# Variants of a minibinder against a TfuA-like protein

The starting design is a 63-residue minibinder that rests two helices against its target, a bacterial TfuA-like core domain-containing protein.

Target sequence: MKLHLFVGPTAAGMEPGLLEQSDVVVHAPARRGDIQTLVEQHAQPGCIAIVDGTFHSFPSVGHIEIRRAIDQGWKIWGLASMGAIRASEMRFLGMQGYGVVYGHYRDDPEFDDDEVTLVHEIDAPYRAMSEPLIHLRGFVGALQDQQRISAHVAQGIIRDLKERWYAERTLSRLKKLLQASGEMAQHEVDEAMAGFKAFRIKRLDLEGFLASRCWLSGSEG

Starting design: MLEAMRKLETEYMSPKEILELYAEGDTVYVKLKNKLFVNIVRDVLEDEGIKKVVVYNDKGPYR

The binder's second helix supplies most of the interface. Its D43 forms a salt bridge with target R32 and lies against target H63, hydrogen bonding to both the ring and the backbone. On either side, binder I40 touches the same histidine and binder D47 leans on target I64. Earlier in the helix, N39 hydrogen bonds to target E89, and K35 pairs with target D112, as does the binder's terminal R63. From the first helix, E11 and Y12 engage target R67, while K7 sits near the like charge of target R68.

All structures and outcomes here are computed rather than measured, so a change in binding means a change in how a model rates the predicted interface.

Round 1. In the I40M variant, predicted recognition of the target is better than in the starting design. Isoleucine touches target H63, and methionine keeps that contact while extending to L93, so the longer, more flexible chain plausibly fills this patch better. Elsewhere, binder Y12 reaches target I64, L36 meets target S88 and K35 gains a salt bridge to target E110, although N39 loses its hydrogen bond to target E89. I40M is carried forward as the running best.

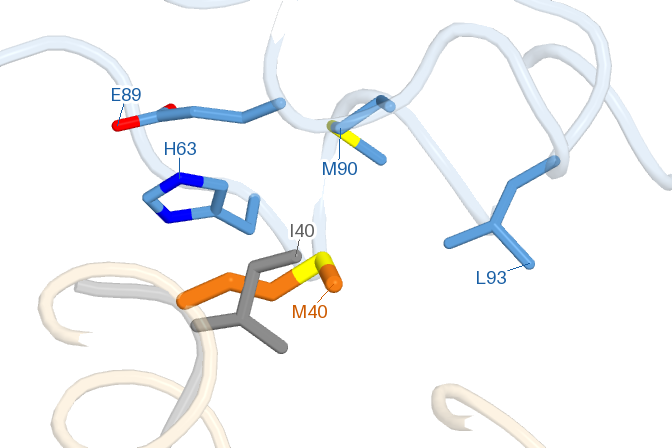
I40M beside target H63, E89, M90 and L93, with the old side chain in gray, the new one in orange and target residues in blue. Each close-up shows one of several predicted models, with close polar atoms joined by dashes; the text goes by what most predictions agree on, which may be fewer bonds.

Round 2. With D47L, the binder is predicted to bind far more weakly than the running best. Aspartate lies against target I64, and leucine might seem a natural partner for that hydrophobic side chain, yet the model can no longer place the binder reliably. The site may not accommodate a bulkier, nonpolar group, though the contacts do not show why. D47 stays.

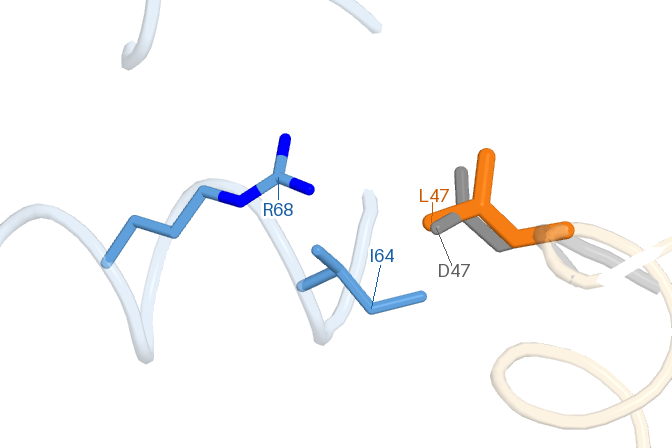
D47L with target I64 and R68.

Round 3. Think of D43H as a large downgrade to predicted binding. The aspartate carboxylate can pair with target R32 while accepting hydrogen bonds from target H63. Histidine is larger and lacks the negative charge, so it probably cannot serve both partners. The variant has no dependable docking arrangement and is set aside.

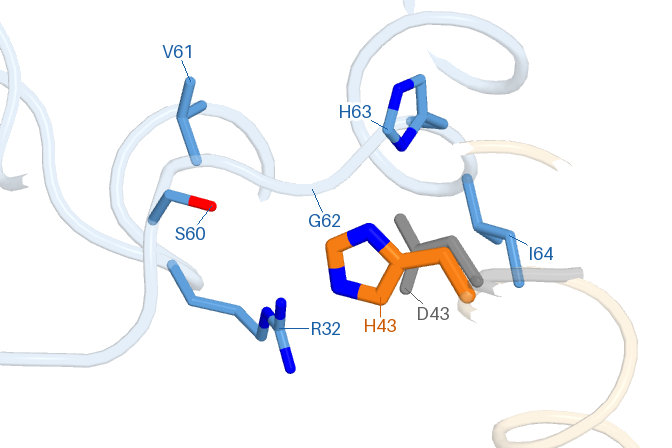
D43H among target R32, G62, H63 and I64.

Round 4. The modelled interaction made by the D43P variant loses a great deal of strength against the running best. Proline offers nothing to replace the polar links to target R32 and H63, and it may also distort the binder's second helix. Either could explain why the binding geometry becomes uncertain. D43 is retained.

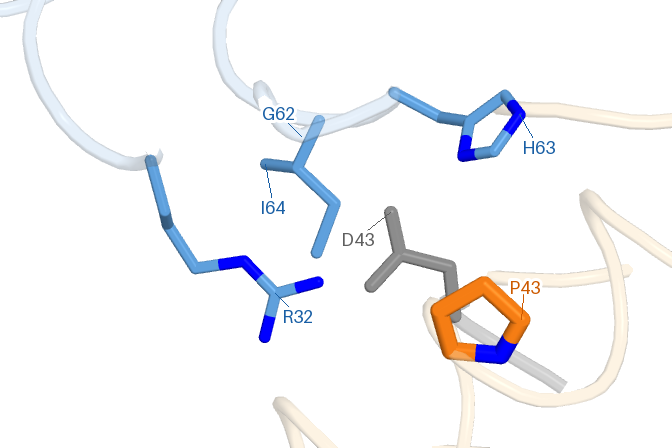
D43P near target R32, G62, H63 and I64.

Round 5. Predicted binding to the target under Y12R is severely impaired. The tyrosine ring rests on target I64 and R67, whereas the arginine variant has no well-defined placement. My reading is that it both removes a flat packing surface and brings a positive charge up against that of R67. The running best is unchanged.

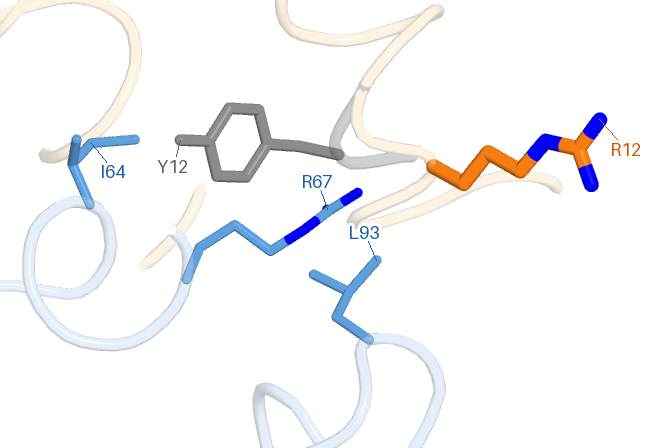
Y12R with target I64, R67 and L93.

Round 6. In the S14P variant, computed recognition of the target is better. Serine, in the loop after the binder's first helix, makes no consistent contact, but proline settles against target F92. Proline rings often pack well on aromatic faces, and this one may also stiffen the loop. The gain comes even though binder M40 slips away from target L93, and S14P joins I40M in the running best.

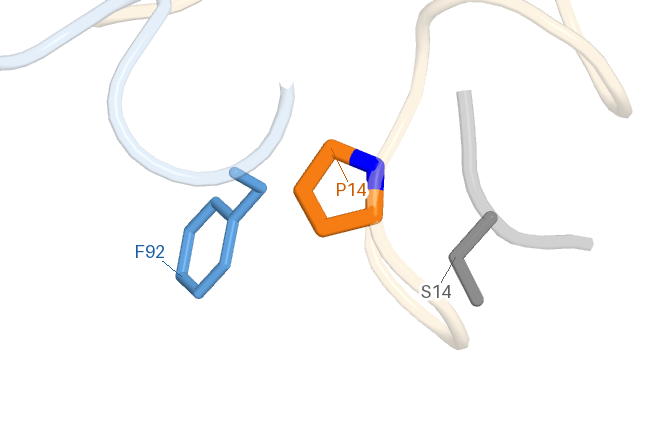
S14P beside target F92.

Round 7. The Y12Q binder is expected to bind much more weakly than the running best. Tyrosine by now lies across target I64, R67 and L93, and with glutamine the model cannot settle on a complex. Glutamine is neutral, so charge repulsion cannot be the whole story at this position. Loss of the aromatic surface would account for both Y12R and Y12Q. Tyrosine stays.

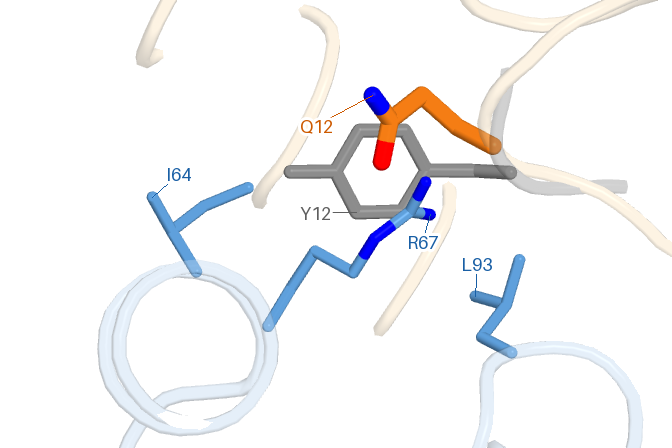
Y12Q alongside target I64, R67 and L93.

Round 8. Y12D/V44D/D47F amounts to a large downgrade to predicted binding. All three original residues touch target I64, and the variant gives no trustworthy structure from which to read new contacts. Putting carboxylates at binder positions 12 and 44 beside a hydrophobic side chain is probably costly, and phenylalanine adds bulk where leucine fared badly. These effects cannot be separated, and none of the mutations is kept.

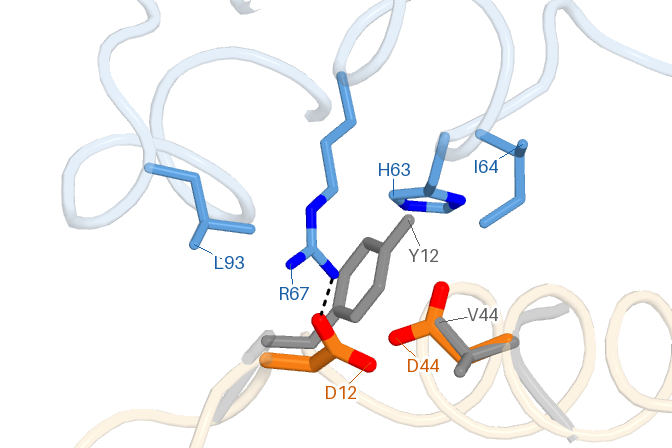
Y12D and V44D with target H63, I64, R67 and L93.

Round 9. The interaction computed for L36Y/N39H/M40K is far weaker than that of the running best. Binder L36 sits on target S88 and E89, M40 lies on target H63, and N39 only grazes the surface. After the mutations, the binder's position is unresolved. Tyrosine may crowd its site, and lysine may bury a charge where methionine packed, but no single change can be blamed. The set is dropped.

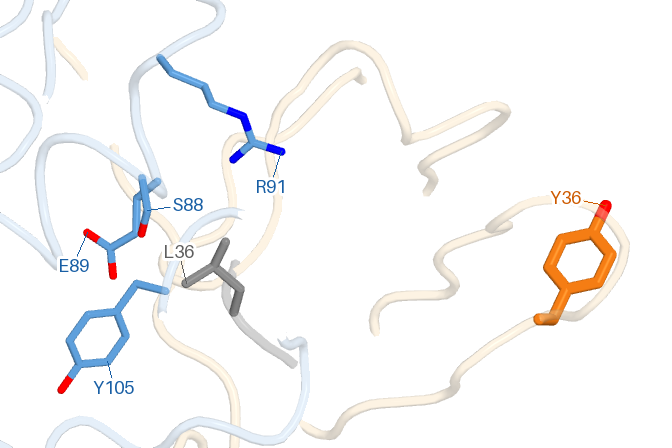
L36Y, laid onto the earlier design's pose, with target S88, E89, R91 and Y105.

Round 10. Modelled binding to the target under D47G is essentially preserved. Glycine only brushes target I64, and binder Y12 and V44 lose their contacts with it. Meanwhile, binder F37 shifts from target E89 to F92 and M40 regains target L93, which may compensate. Set beside D47L, this suggests that position 47 can do without its carboxylate more easily than it can take on hydrophobic bulk. With no clear gain, the running best keeps D47.

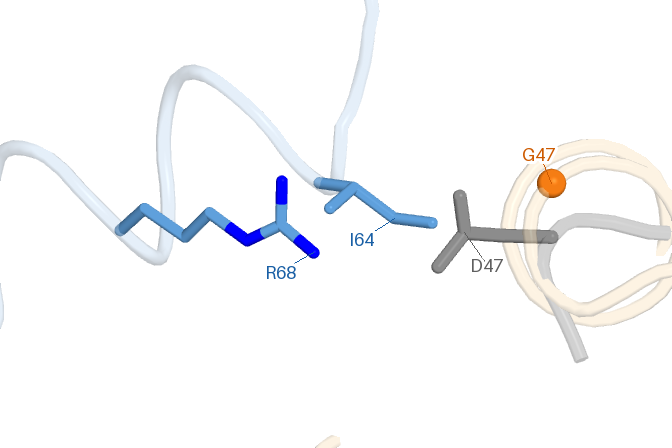
D47G next to target I64 and R68.

Round 11. In the K35L/D43K/D47A variant, predicted recognition of the target is far poorer. Leucine cannot make the salt bridges from binder K35 to target E110 and D112, lysine at 43 would face the like charge of target R32, and alanine offers target I64 a shorter side chain. No reliable complex emerges. The earlier single mutations suggest that losing D43 could be enough, though this round does not isolate it. Nothing is carried forward.

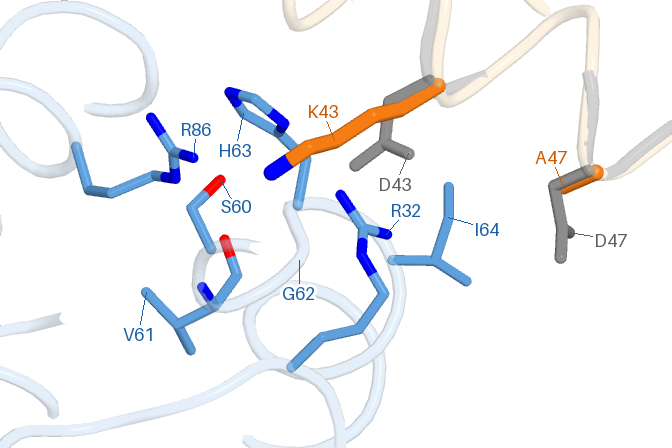
D43K and D47A, superposed on the earlier design's pose, with target R32, H63, I64 and R86.

Round 12. With Y12W, the binder is predicted to bind far more strongly than the running best. Tryptophan keeps the tyrosine's contacts with target I64, R67 and L93 and also reaches H63, while binder V44 comes off target I64. The broader indole seems to cover this patch more completely, which fits the poor showing of the nonaromatic arginine and glutamine. The running best now carries Y12W/S14P/I40M.

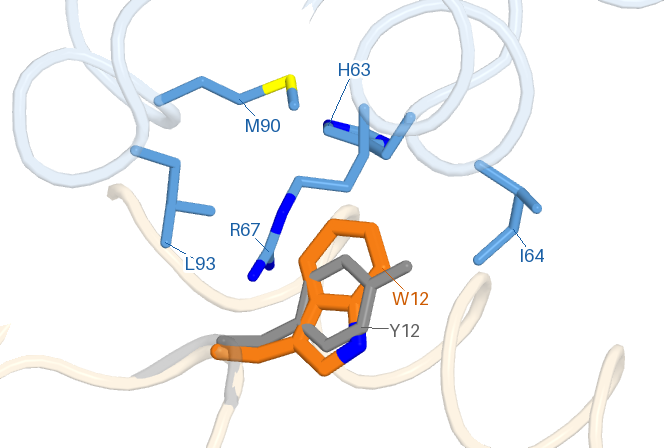
Y12W among target H63, I64, R67, M90 and L93.

Round 13. Think of L36Y/D43T/D47S as a steep downgrade to computed binding. It replaces the residues lying on target S88 and E89, on R32 and H63, and on I64, and leaves the docking in doubt. Threonine can hydrogen bond but is short and uncharged, so the lost D43 salt bridge is a likely contributor. L36Y again appears only with other mutations, so its own effect is unknown. The running best stands.

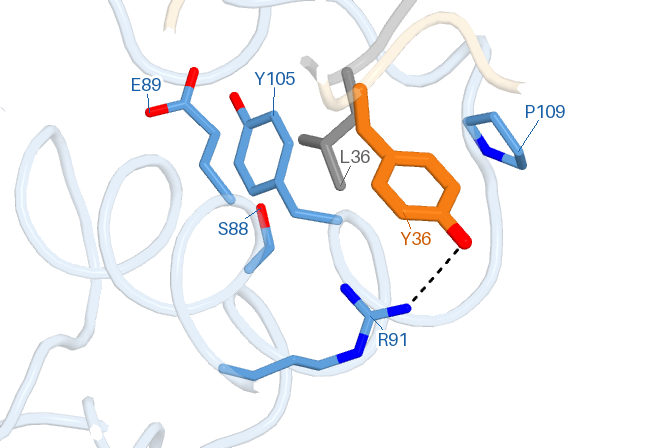
L36Y near target S88, E89, R91, Y105 and P109.

Round 14. The predicted interaction made by the N34A variant keeps about the strength of the running best. Alanine rests on target P109, as asparagine does. Next door, binder K35 gains a backbone hydrogen bond to target E110, and binder L36 both touches target P109 and forms a backbone-to-backbone hydrogen bond with it. The added contacts bring no clear advantage in the model, and the variant is not adopted.

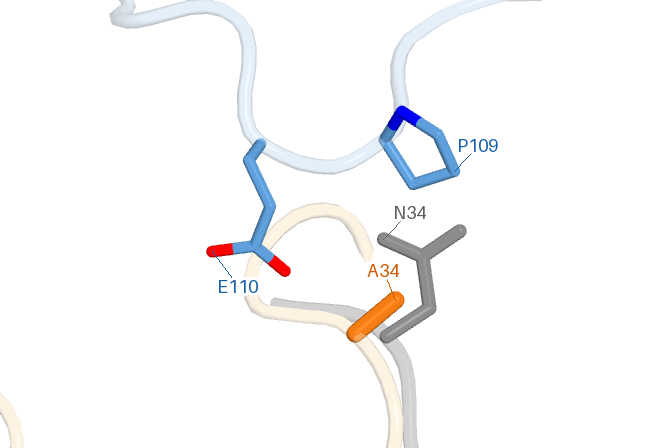
N34A beside target P109 and E110.

Round 15. Predicted binding to the target under L2E/N34A/F37Y is improved. Binder position 2 makes no lasting contact before or after, position 34 stays on target P109, and position 37 stays on target E89. The backbone hydrogen bonds seen with N34A return, and binder K35 also bonds to the backbone of target E110. Since N34A alone is neutral, the gain presumably needs L2E, F37Y or some combination, but the contacts do not say which. All three enter the running best.

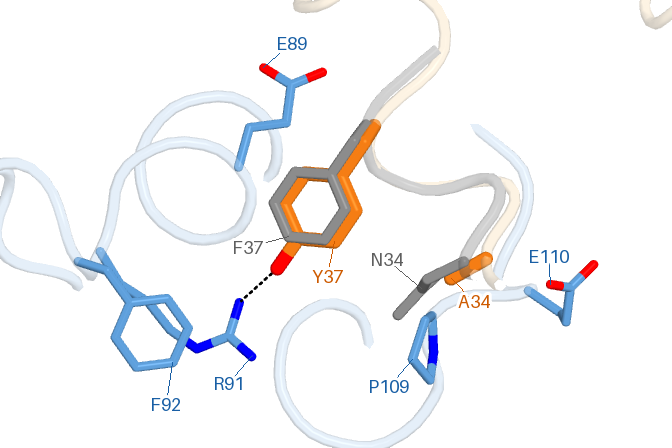
F37Y and N34A with target E89, R91, F92, P109 and E110.

Round 16. In the K35E/Y37F/D43Y variant, modelled recognition of the target is much poorer. Glutamate at binder position 35 gives up the lysine's links to target E110 and D112, probably repelled by these acids, and merely skims P109. Binder A34 and L36 lose their hold on that proline. Tyrosine at 43 touches and hydrogen bonds to target R32, but the salt bridge and the H63 contacts are gone. Binder F37 still lies on target E89, so the contacts point toward positions 35 and 43, without separating them. The variant is set aside.

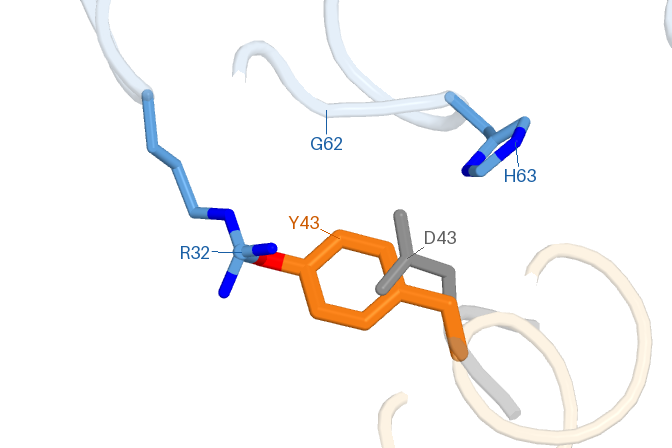
D43Y with target R32, G62 and H63.

The best design overall is the one from round 15, which carries L2E/Y12W/S14P/N34A/F37Y/I40M. It ranks far above the start in predicted binding, and the model is confident of its interface.

Final design: MEEAMRKLETEWMPPKEILELYAEGDTVYVKLKAKLYVNMVRDVLEDEGIKKVVVYNDKGPYR

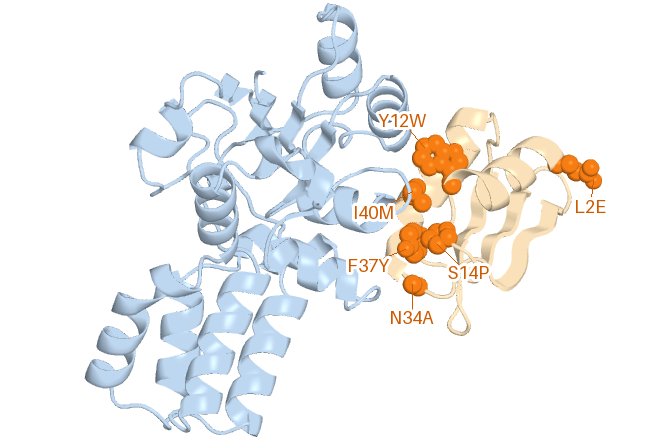
The whole final complex, with the target in pale blue, the binder in pale orange and the side chains that differ from the start as orange spheres.

For this target, the predictions favor a binder that combines polar and nonpolar contacts around target H63. Aspartate at binder position 43 ties that histidine to target R32, and every variant replacing it fares far worse. Position 12 calls for a broad aromatic, with tryptophan the best tried, to cover target H63, I64, R67 and L93. Methionine at 40, against target H63, and proline at 14, against target F92, each add to predicted binding.

At the target's loop from P109 to D113, the favored design uses a lysine at binder position 35 to meet the acidic residues, supported by hydrogen bonds from the L36 backbone and from N39, with an aromatic at 37 on nearby target E89. These preferences are less certain, because those positions change only in combination. The predictions argue against giving up the carboxylate at 43, putting a nonaromatic polar or charged residue at 12, or adding hydrophobic bulk at 47, where glycine is tolerated. More tentatively, they also disfavor charges at 40 or 44 and an acid at 35.